The surface covered by this antibody Fv was a short loop and the helices on either side of it, on a putative IS4/5-family transposase from Burkholderiaceae. The loop presented glycine, glutamate, lysine, tryptophan, histidine and arginine, and the helices added glutamines and tyrosines.

Target sequence, possibly a single domain: MIKIPLSDDAWMHVEHLFREPQSPRGRPRRAPREILDAILWIQQSGEKWHRLPASFPPQQTCYARYIAWRRSGALERAIELLGTRQCGDGRA

Starting Fv: VH: QVQLQQSGPRLVRPSQTLSLTCAISGDSISSYQNYWNWIRQSPSRGLEWLGYTYVGSSSKNDYAVSVKSRITVNPDTSRNQFTLQLNSVTPEDTALYYCARESIATGMDYWGQGTLVTVSS VL: QSALTQPASVSGSPGQSITISCTGTSSDIGDDDFVSWYQQHPDKAPKVLLYYVSERESGVSSRFSGSKSGNTASLTISGLQAEDQADYHCSSTGSSHPLVFGGGTKLTVL

All structures and binding outcomes here were predicted rather than measured. Residues are numbered sequentially along each chain, not by an antibody scheme. Each mutant was made from the current lead, initially the starting Fv, and compared with it.

## Heavy-chain Tyr54 to Thr

Tyr54, in CDR-H2, hydrogen-bonded to the backbone of target Gln43 and lay against Gly46. The predicted effect of threonine was to reduce binding, and the change was dropped. The mutant could not be placed reliably on the target; threonine was probably too short to span the same gap.

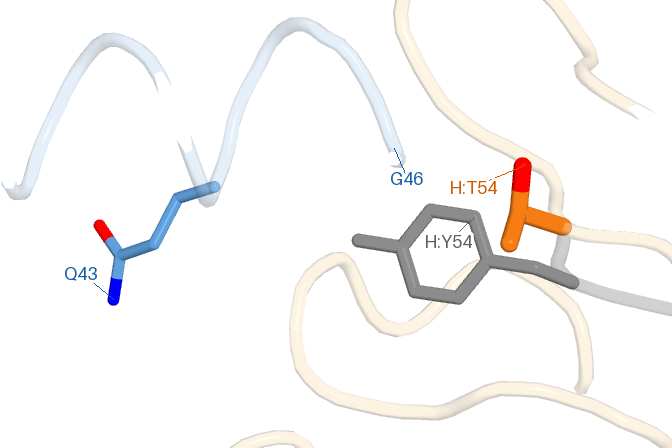
Heavy-chain Tyr54 to Thr, with the old side chain gray, the new one orange, and target Gln43 and Gly46 blue. These views use one predicted model apiece and draw its polar contacts as dashes; the text follows the consensus of the predictions, so the two can differ.

## Light-chain Pro98 to Thr

Pro98, in CDR-L3, grazed target Lys48 and His50. Given threonine, the Fv was predicted to bind worse, so proline stayed. No dependable model of the complex emerged, and proline's faint contacts did not explain the loss.

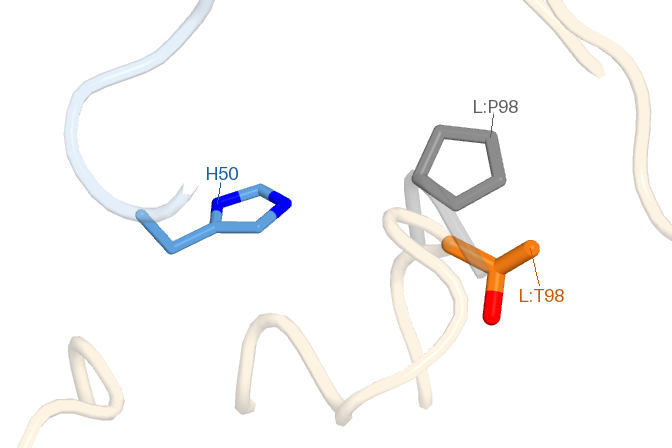
Light-chain Pro98 to Thr, beside target His50.

## Heavy-chain Glu102 to Tyr

Glu102, in CDR-H3, formed a salt bridge with target Lys48. With tyrosine there, the modelled interaction was strongly disfavoured, and glutamate was retained. The binding geometry became uncertain, probably because a bulky neutral ring could not replace the lysine's charge partner.

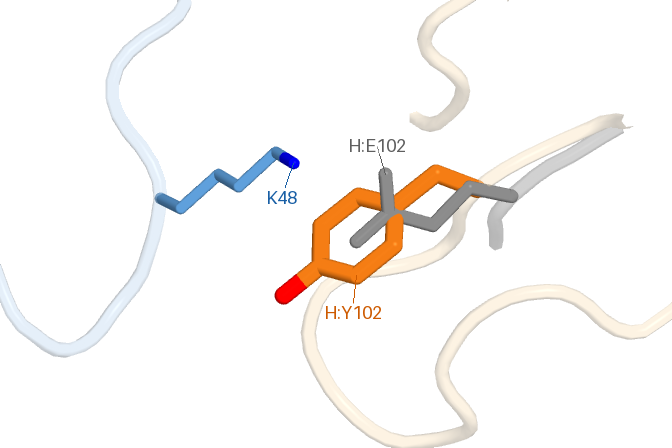
Heavy-chain Glu102 to Tyr, overlaid on the earlier design's pose, with target Lys48.

## Heavy-chain Tyr32 to Asn

Tyr32, in CDR-H1, had no consistent contact with the target. The prediction for asparagine: a better binder, which became the current lead. Asn32 brushed target Gln43, and heavy-chain Gln33 gained a hydrogen bond to target Tyr66. The benefit may have been indirect, with the smaller residue letting its neighbour settle against the helix.

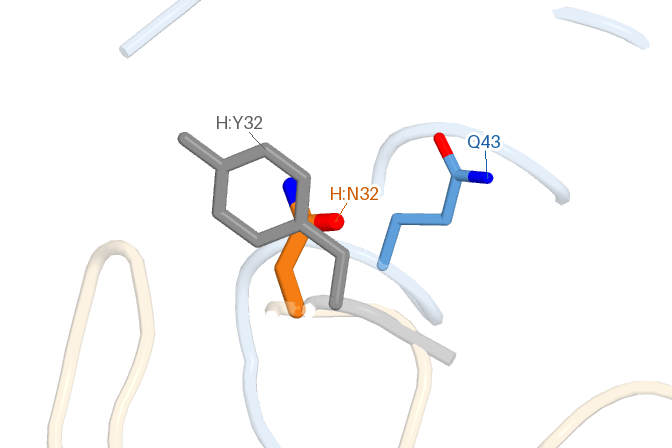
Heavy-chain Tyr32 to Asn, near target Gln43.

## Light-chain Ser95 to Asp

Ser95, in CDR-L3, hydrogen-bonded through its backbone to target Arg51. When the Fv carried aspartate, its predicted affinity fell sharply, so serine stayed. The Fv shifted: Asp95 formed a salt bridge with target Arg70, used its backbone to bond to Tyr63 and Arg70, and packed against and hydrogen-bonded to Tyr66. Heavy-chain Gln33 and Ser57 lost their respective contacts with target Tyr66 and Met1. The new charge may have drawn the Fv out of a better overall fit.

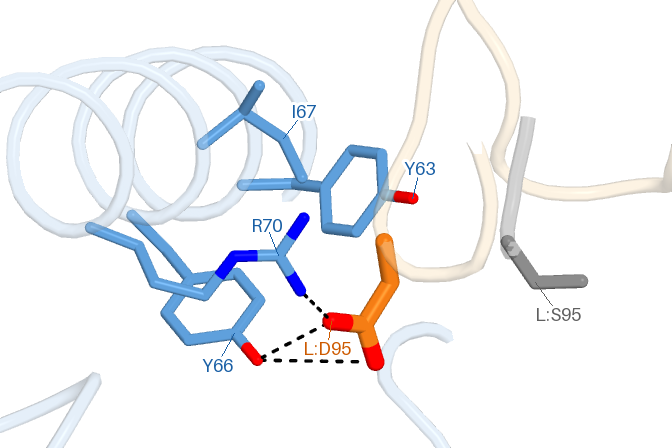
Light-chain Ser95 to Asp, with the old binder overlaid on the new pose, beside target Tyr63, Tyr66, Ile67 and Arg70.

## Light-chain Thr93 to Tyr

Thr93, in CDR-L3, rested against target His50. Tyrosine made predicted binding stronger, and this mutant became the current lead. Tyr93 packed against target Lys48 as well as His50, suggesting that longer reach helped. Light-chain Phe34 also gained contact with target Gln59, and light-chain Tyr52 a hydrogen bond to the backbone of target Gln60.

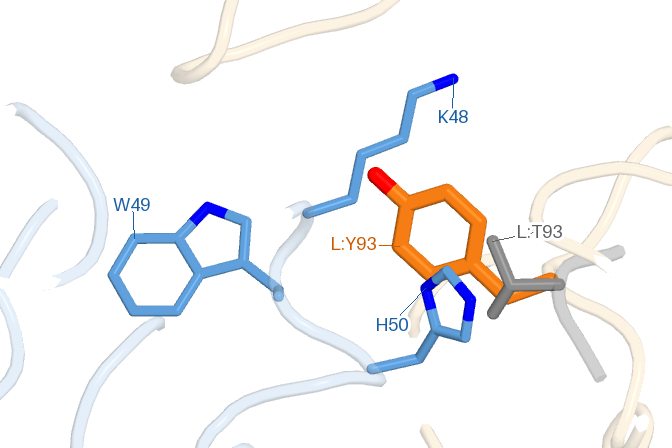
Light-chain Thr93 to Tyr, with target Lys48, Trp49 and His50.

## Light-chain His97 to Asn

His97, in CDR-L3, lightly touched target His50 and Arg51. The computed effect of asparagine was to improve binding, and the mutant took over as the current lead. Asn97 only skimmed Arg51, but that target residue gained a salt bridge with Asp62 in the heavy-chain framework. Light-chain Gly94 bonded to target His50 and heavy-chain Tyr54 packed against target Gln43, while light-chain contacts with target Gln59 and Gln60 were lost. Removing the ring may have given the arginine room to pair.

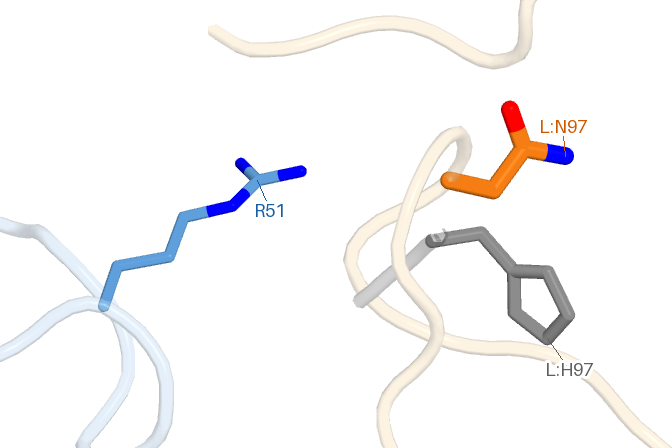
Light-chain His97 to Asn, beside target Arg51.

## Heavy-chain Tyr35 to Ser

Tyr35, in CDR-H1, lay across target Gly46, Glu47 and Lys48 and hydrogen-bonded to the Glu47 backbone. Given serine, the Fv was expected to bind far worse, and the change was discarded. It docked differently, with Ser35 just reaching target Arg71. The ring had probably anchored the Fv on the loop, where glycine's lack of a side chain allows close approach.

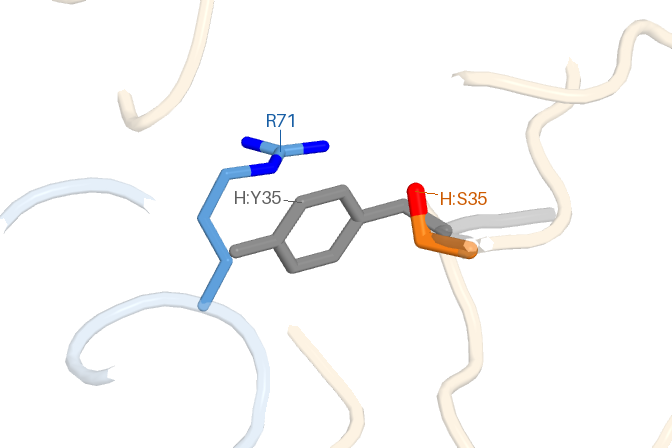
Heavy-chain Tyr35 to Ser, with the old binder overlaid on the new pose, near target Arg71.

## Heavy-chain Ser58 to Thr

Ser58, in CDR-H2, hydrogen-bonded to the backbone of target Gln44. Under the change to threonine, the predicted interaction was essentially unaffected, and the current lead stood. Thr58 made the same bond, so the shared hydroxyl seemed sufficient and the extra methyl harmless.

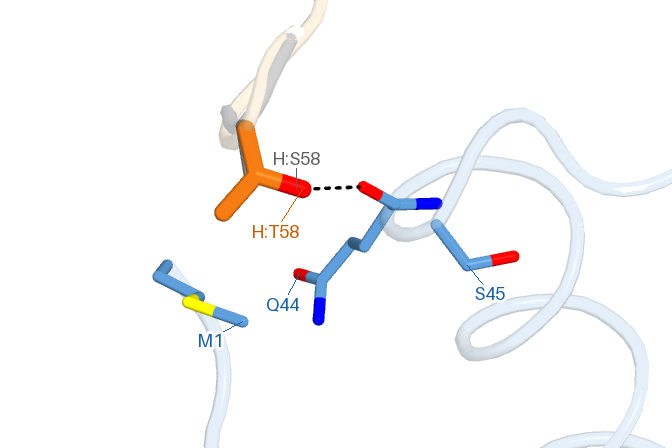
Heavy-chain Ser58 to Thr, with target Met1, Gln44 and Ser45.

## Light-chain Gly94 to Tyr

The backbone of Gly94, in CDR-L3, hydrogen-bonded to target His50. The prediction for tyrosine: a worse binder, which was not kept. Tyr94 made only glancing contact with His50. Light-chain Ser96 lost its bond to target Arg51, and heavy-chain Tyr54 its packing against target Gln43. Glycine may have allowed a loop shape that tyrosine could not.

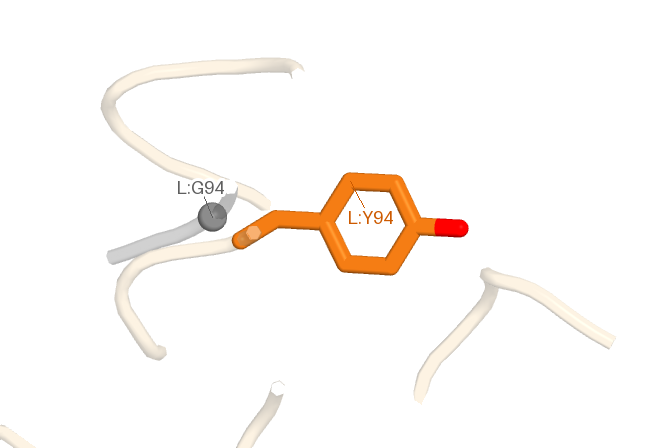
Light-chain Gly94 to Tyr, with no target residue close enough to draw.

## Heavy-chain Tyr54 to Gln

Tyr54 now packed against target Gln43 and Gly46, still bonding to the Gln43 backbone. The predicted effect of glutamine was to reduce binding greatly, so tyrosine stayed. No trustworthy placement was found. Glutamine and threonine can both hydrogen-bond, which suggested that the rigid ring mattered for packing and for positioning the hydroxyl.

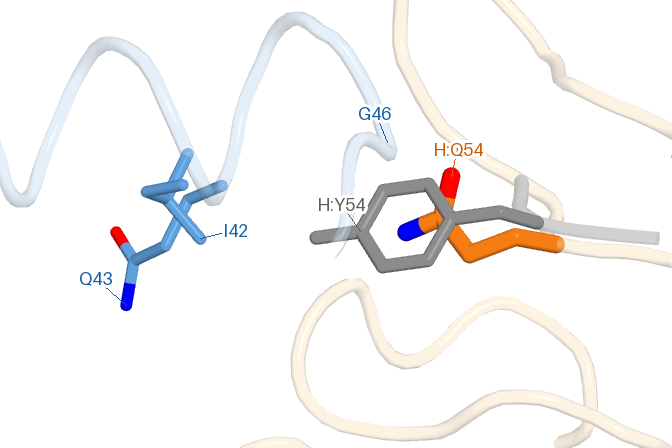
Heavy-chain Tyr54 to Gln, with target Ile42, Gln43 and Gly46.

## Heavy-chain Ile104 to Thr

Ile104, in CDR-H3, sat against target Gln43 and Tyr66, its backbone hydrogen-bonded to Trp49. Given threonine, the Fv was predicted to bind worse, and isoleucine was retained. Thr104 kept the Trp49 and Tyr66 contacts and added a hydrogen bond to Tyr66, but no longer packed against Gln43. Heavy-chain Gln33 lost its own bond to target Tyr66, and target Arg51 parted from heavy-chain Asp62 and light-chain Ser96. The new bond apparently did not repay the lost nonpolar bulk and surrounding contacts.

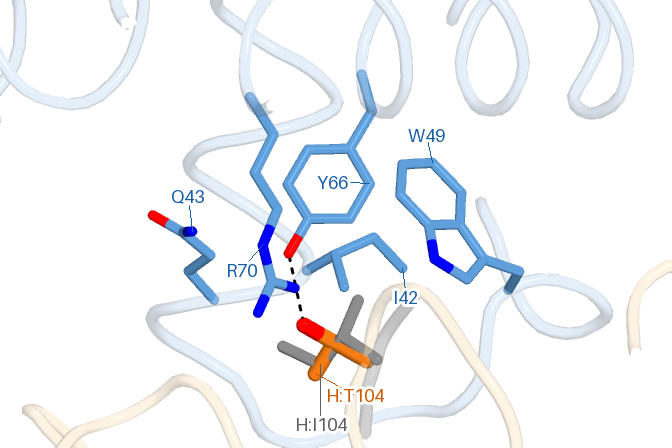
Heavy-chain Ile104 to Thr, among target Ile42, Gln43, Trp49, Tyr66 and Arg70.

## Light-chain Pro98 to Asp

In the current lead, Pro98 leaned on target Lys48. When the Fv carried aspartate, its computed affinity held about steady, and the change was not adopted. Asp98 found no lasting target partner. Heavy-chain contacts with target Lys48 and Ser45 appeared, perhaps offsetting contacts lost at target Gln43, His50 and Arg51. Why aspartate was tolerated when threonine, in an earlier lead, was not remained unclear.

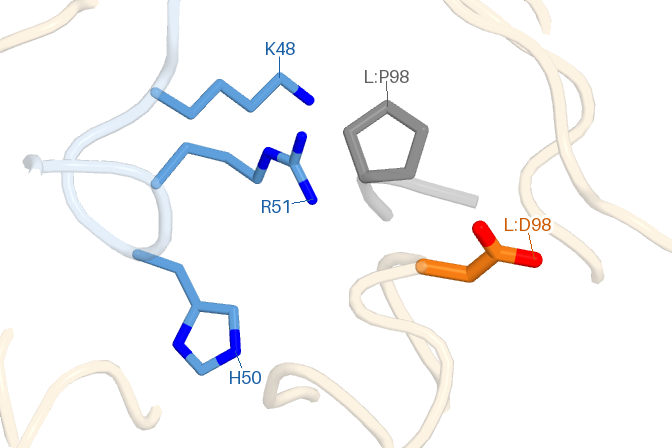
Light-chain Pro98 to Asp, with target Lys48, His50 and Arg51.

## Light-chain Tyr93 to Gln

Tyr93 packed against target Lys48 and His50. Glutamine made predicted binding little different, so tyrosine stayed. Gln93 kept that packing and hydrogen-bonded to the backbone of target Trp49 and His50. Light-chain Ser27 and Asp32 gained bonds to the target, while light-chain Gly94 lost its own. Reach beyond that of threonine seemed to matter more than aromaticity.

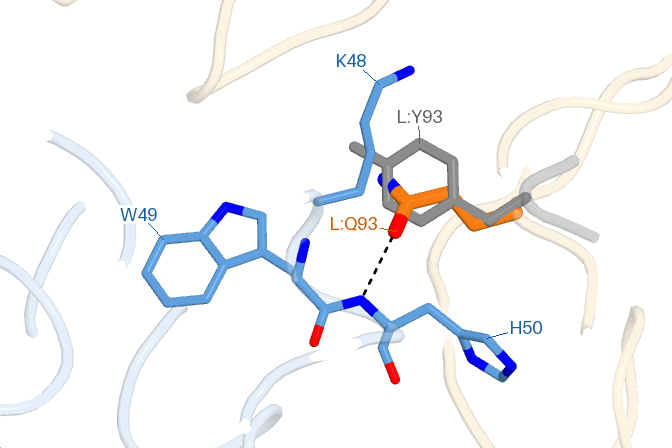
Light-chain Tyr93 to Gln, with target Lys48, Trp49 and His50.

## Heavy-chain Lys60 to Ser

Lys60, in CDR-H2, ran along target Gly46 and Glu47 and formed a salt bridge with the latter. The modelled effect of serine was to reduce binding severely, and the change was dropped. Ser60 merely brushed target Ser45 and Gly46, and hydrogen bonds from heavy-chain Gln33 and Tyr52 and light-chain Gly94 disappeared, although heavy-chain Tyr35 gained one. Losing both charge and reach was the likely cause.

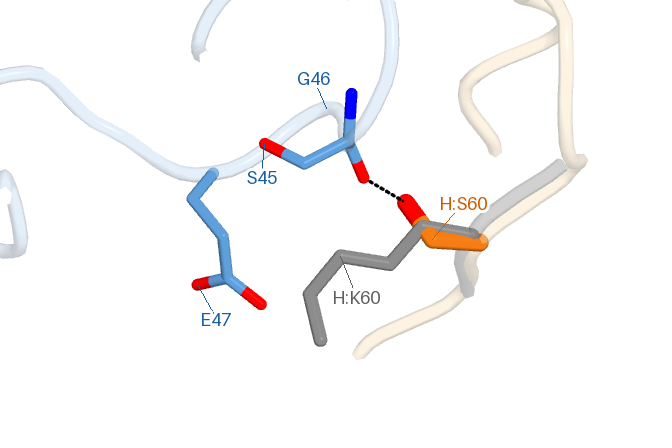
Heavy-chain Lys60 to Ser, with target Ser45, Gly46 and Glu47.

## Heavy-chain Tyr35 to Asp

Tyr35 covered target Gly46 through Lys48 and bonded to the Glu47 backbone. With aspartate there, the predicted interaction was heavily disfavoured, and tyrosine remained. The mutant had no convincing docked position. As with serine, the missing ring was the probable cause, perhaps compounded by a negative charge near target Glu47.

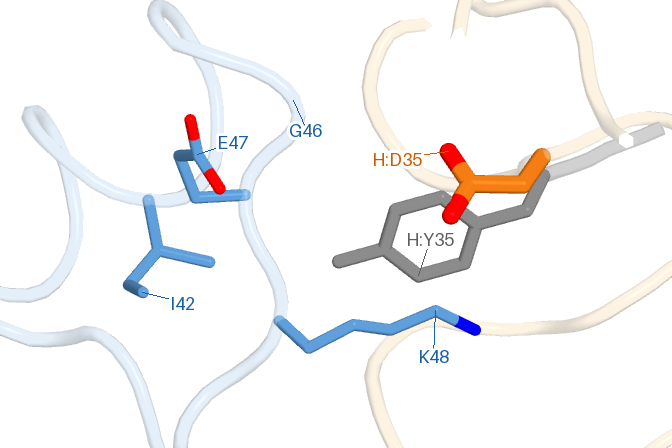
Heavy-chain Tyr35 to Asp, overlaid on the earlier design's pose, with target Ile42, Gly46, Glu47 and Lys48.

## Heavy-chain Lys60 to Leu

Lys60 paired with target Glu47 and packed against it and Gly46. Given leucine, the Fv was expected to bind far worse, so lysine stayed. The complex could not be modelled with confidence. Nonpolar bulk did not substitute for lysine, which, together with the serine result, pointed to the salt bridge.

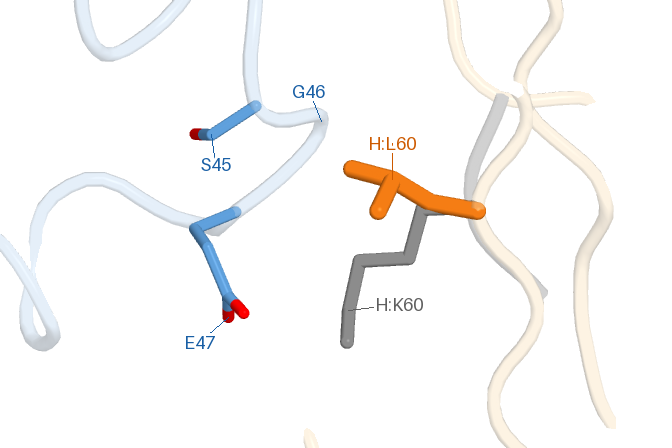
Heavy-chain Lys60 to Leu, overlaid on the earlier design's pose, with target Ser45, Gly46 and Glu47.

## Overall design and target preferences

The best design combined heavy-chain Tyr32 to Asn with light-chain Thr93 to Tyr and His97 to Asn. It was predicted to bind far better than the starting Fv, with moderate confidence in the modelled interface.

Final Fv: VH: QVQLQQSGPRLVRPSQTLSLTCAISGDSISSNQNYWNWIRQSPSRGLEWLGYTYVGSSSKNDYAVSVKSRITVNPDTSRNQFTLQLNSVTPEDTALYYCARESIATGMDYWGQGTLVTVSS VL: QSALTQPASVSGSPGQSITISCTGTSSDIGDDDFVSWYQQHPDKAPKVLLYYVSERESGVSSRFSGSKSGNTASLTISGLQAEDQADYHCSSYGSSNPLVFGGGTKLTVL

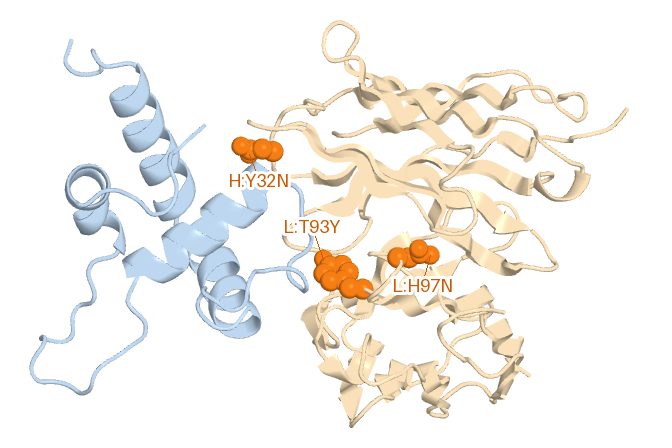
The whole final complex, with the target pale blue, the binder pale orange, and side chains that differ from the start as orange spheres.

The predictions favoured a heavy chain that matched the target loop in shape and charge: Tyr35 and Tyr54 against the backbone around target Gly46, Lys60 opposite target Glu47, and Glu102 opposite target Lys48. They also preferred nonpolar heavy-chain Ile104 beside target Tyr66. In the light chain, they favoured a long side chain at 93, either tyrosine or glutamine, and glycine at 94. At the margins, asparagine did better than the original rings at heavy-chain 32 and light-chain 97, while heavy-chain 58 accepted serine or threonine.

The predictions argued against removing the central heavy-chain rings or either charge partner, and against threonine at heavy-chain 104. In the light chain, they disfavoured tyrosine at 94, threonine at 98 and aspartate at 95, whose new local contacts came with a poorer complex overall.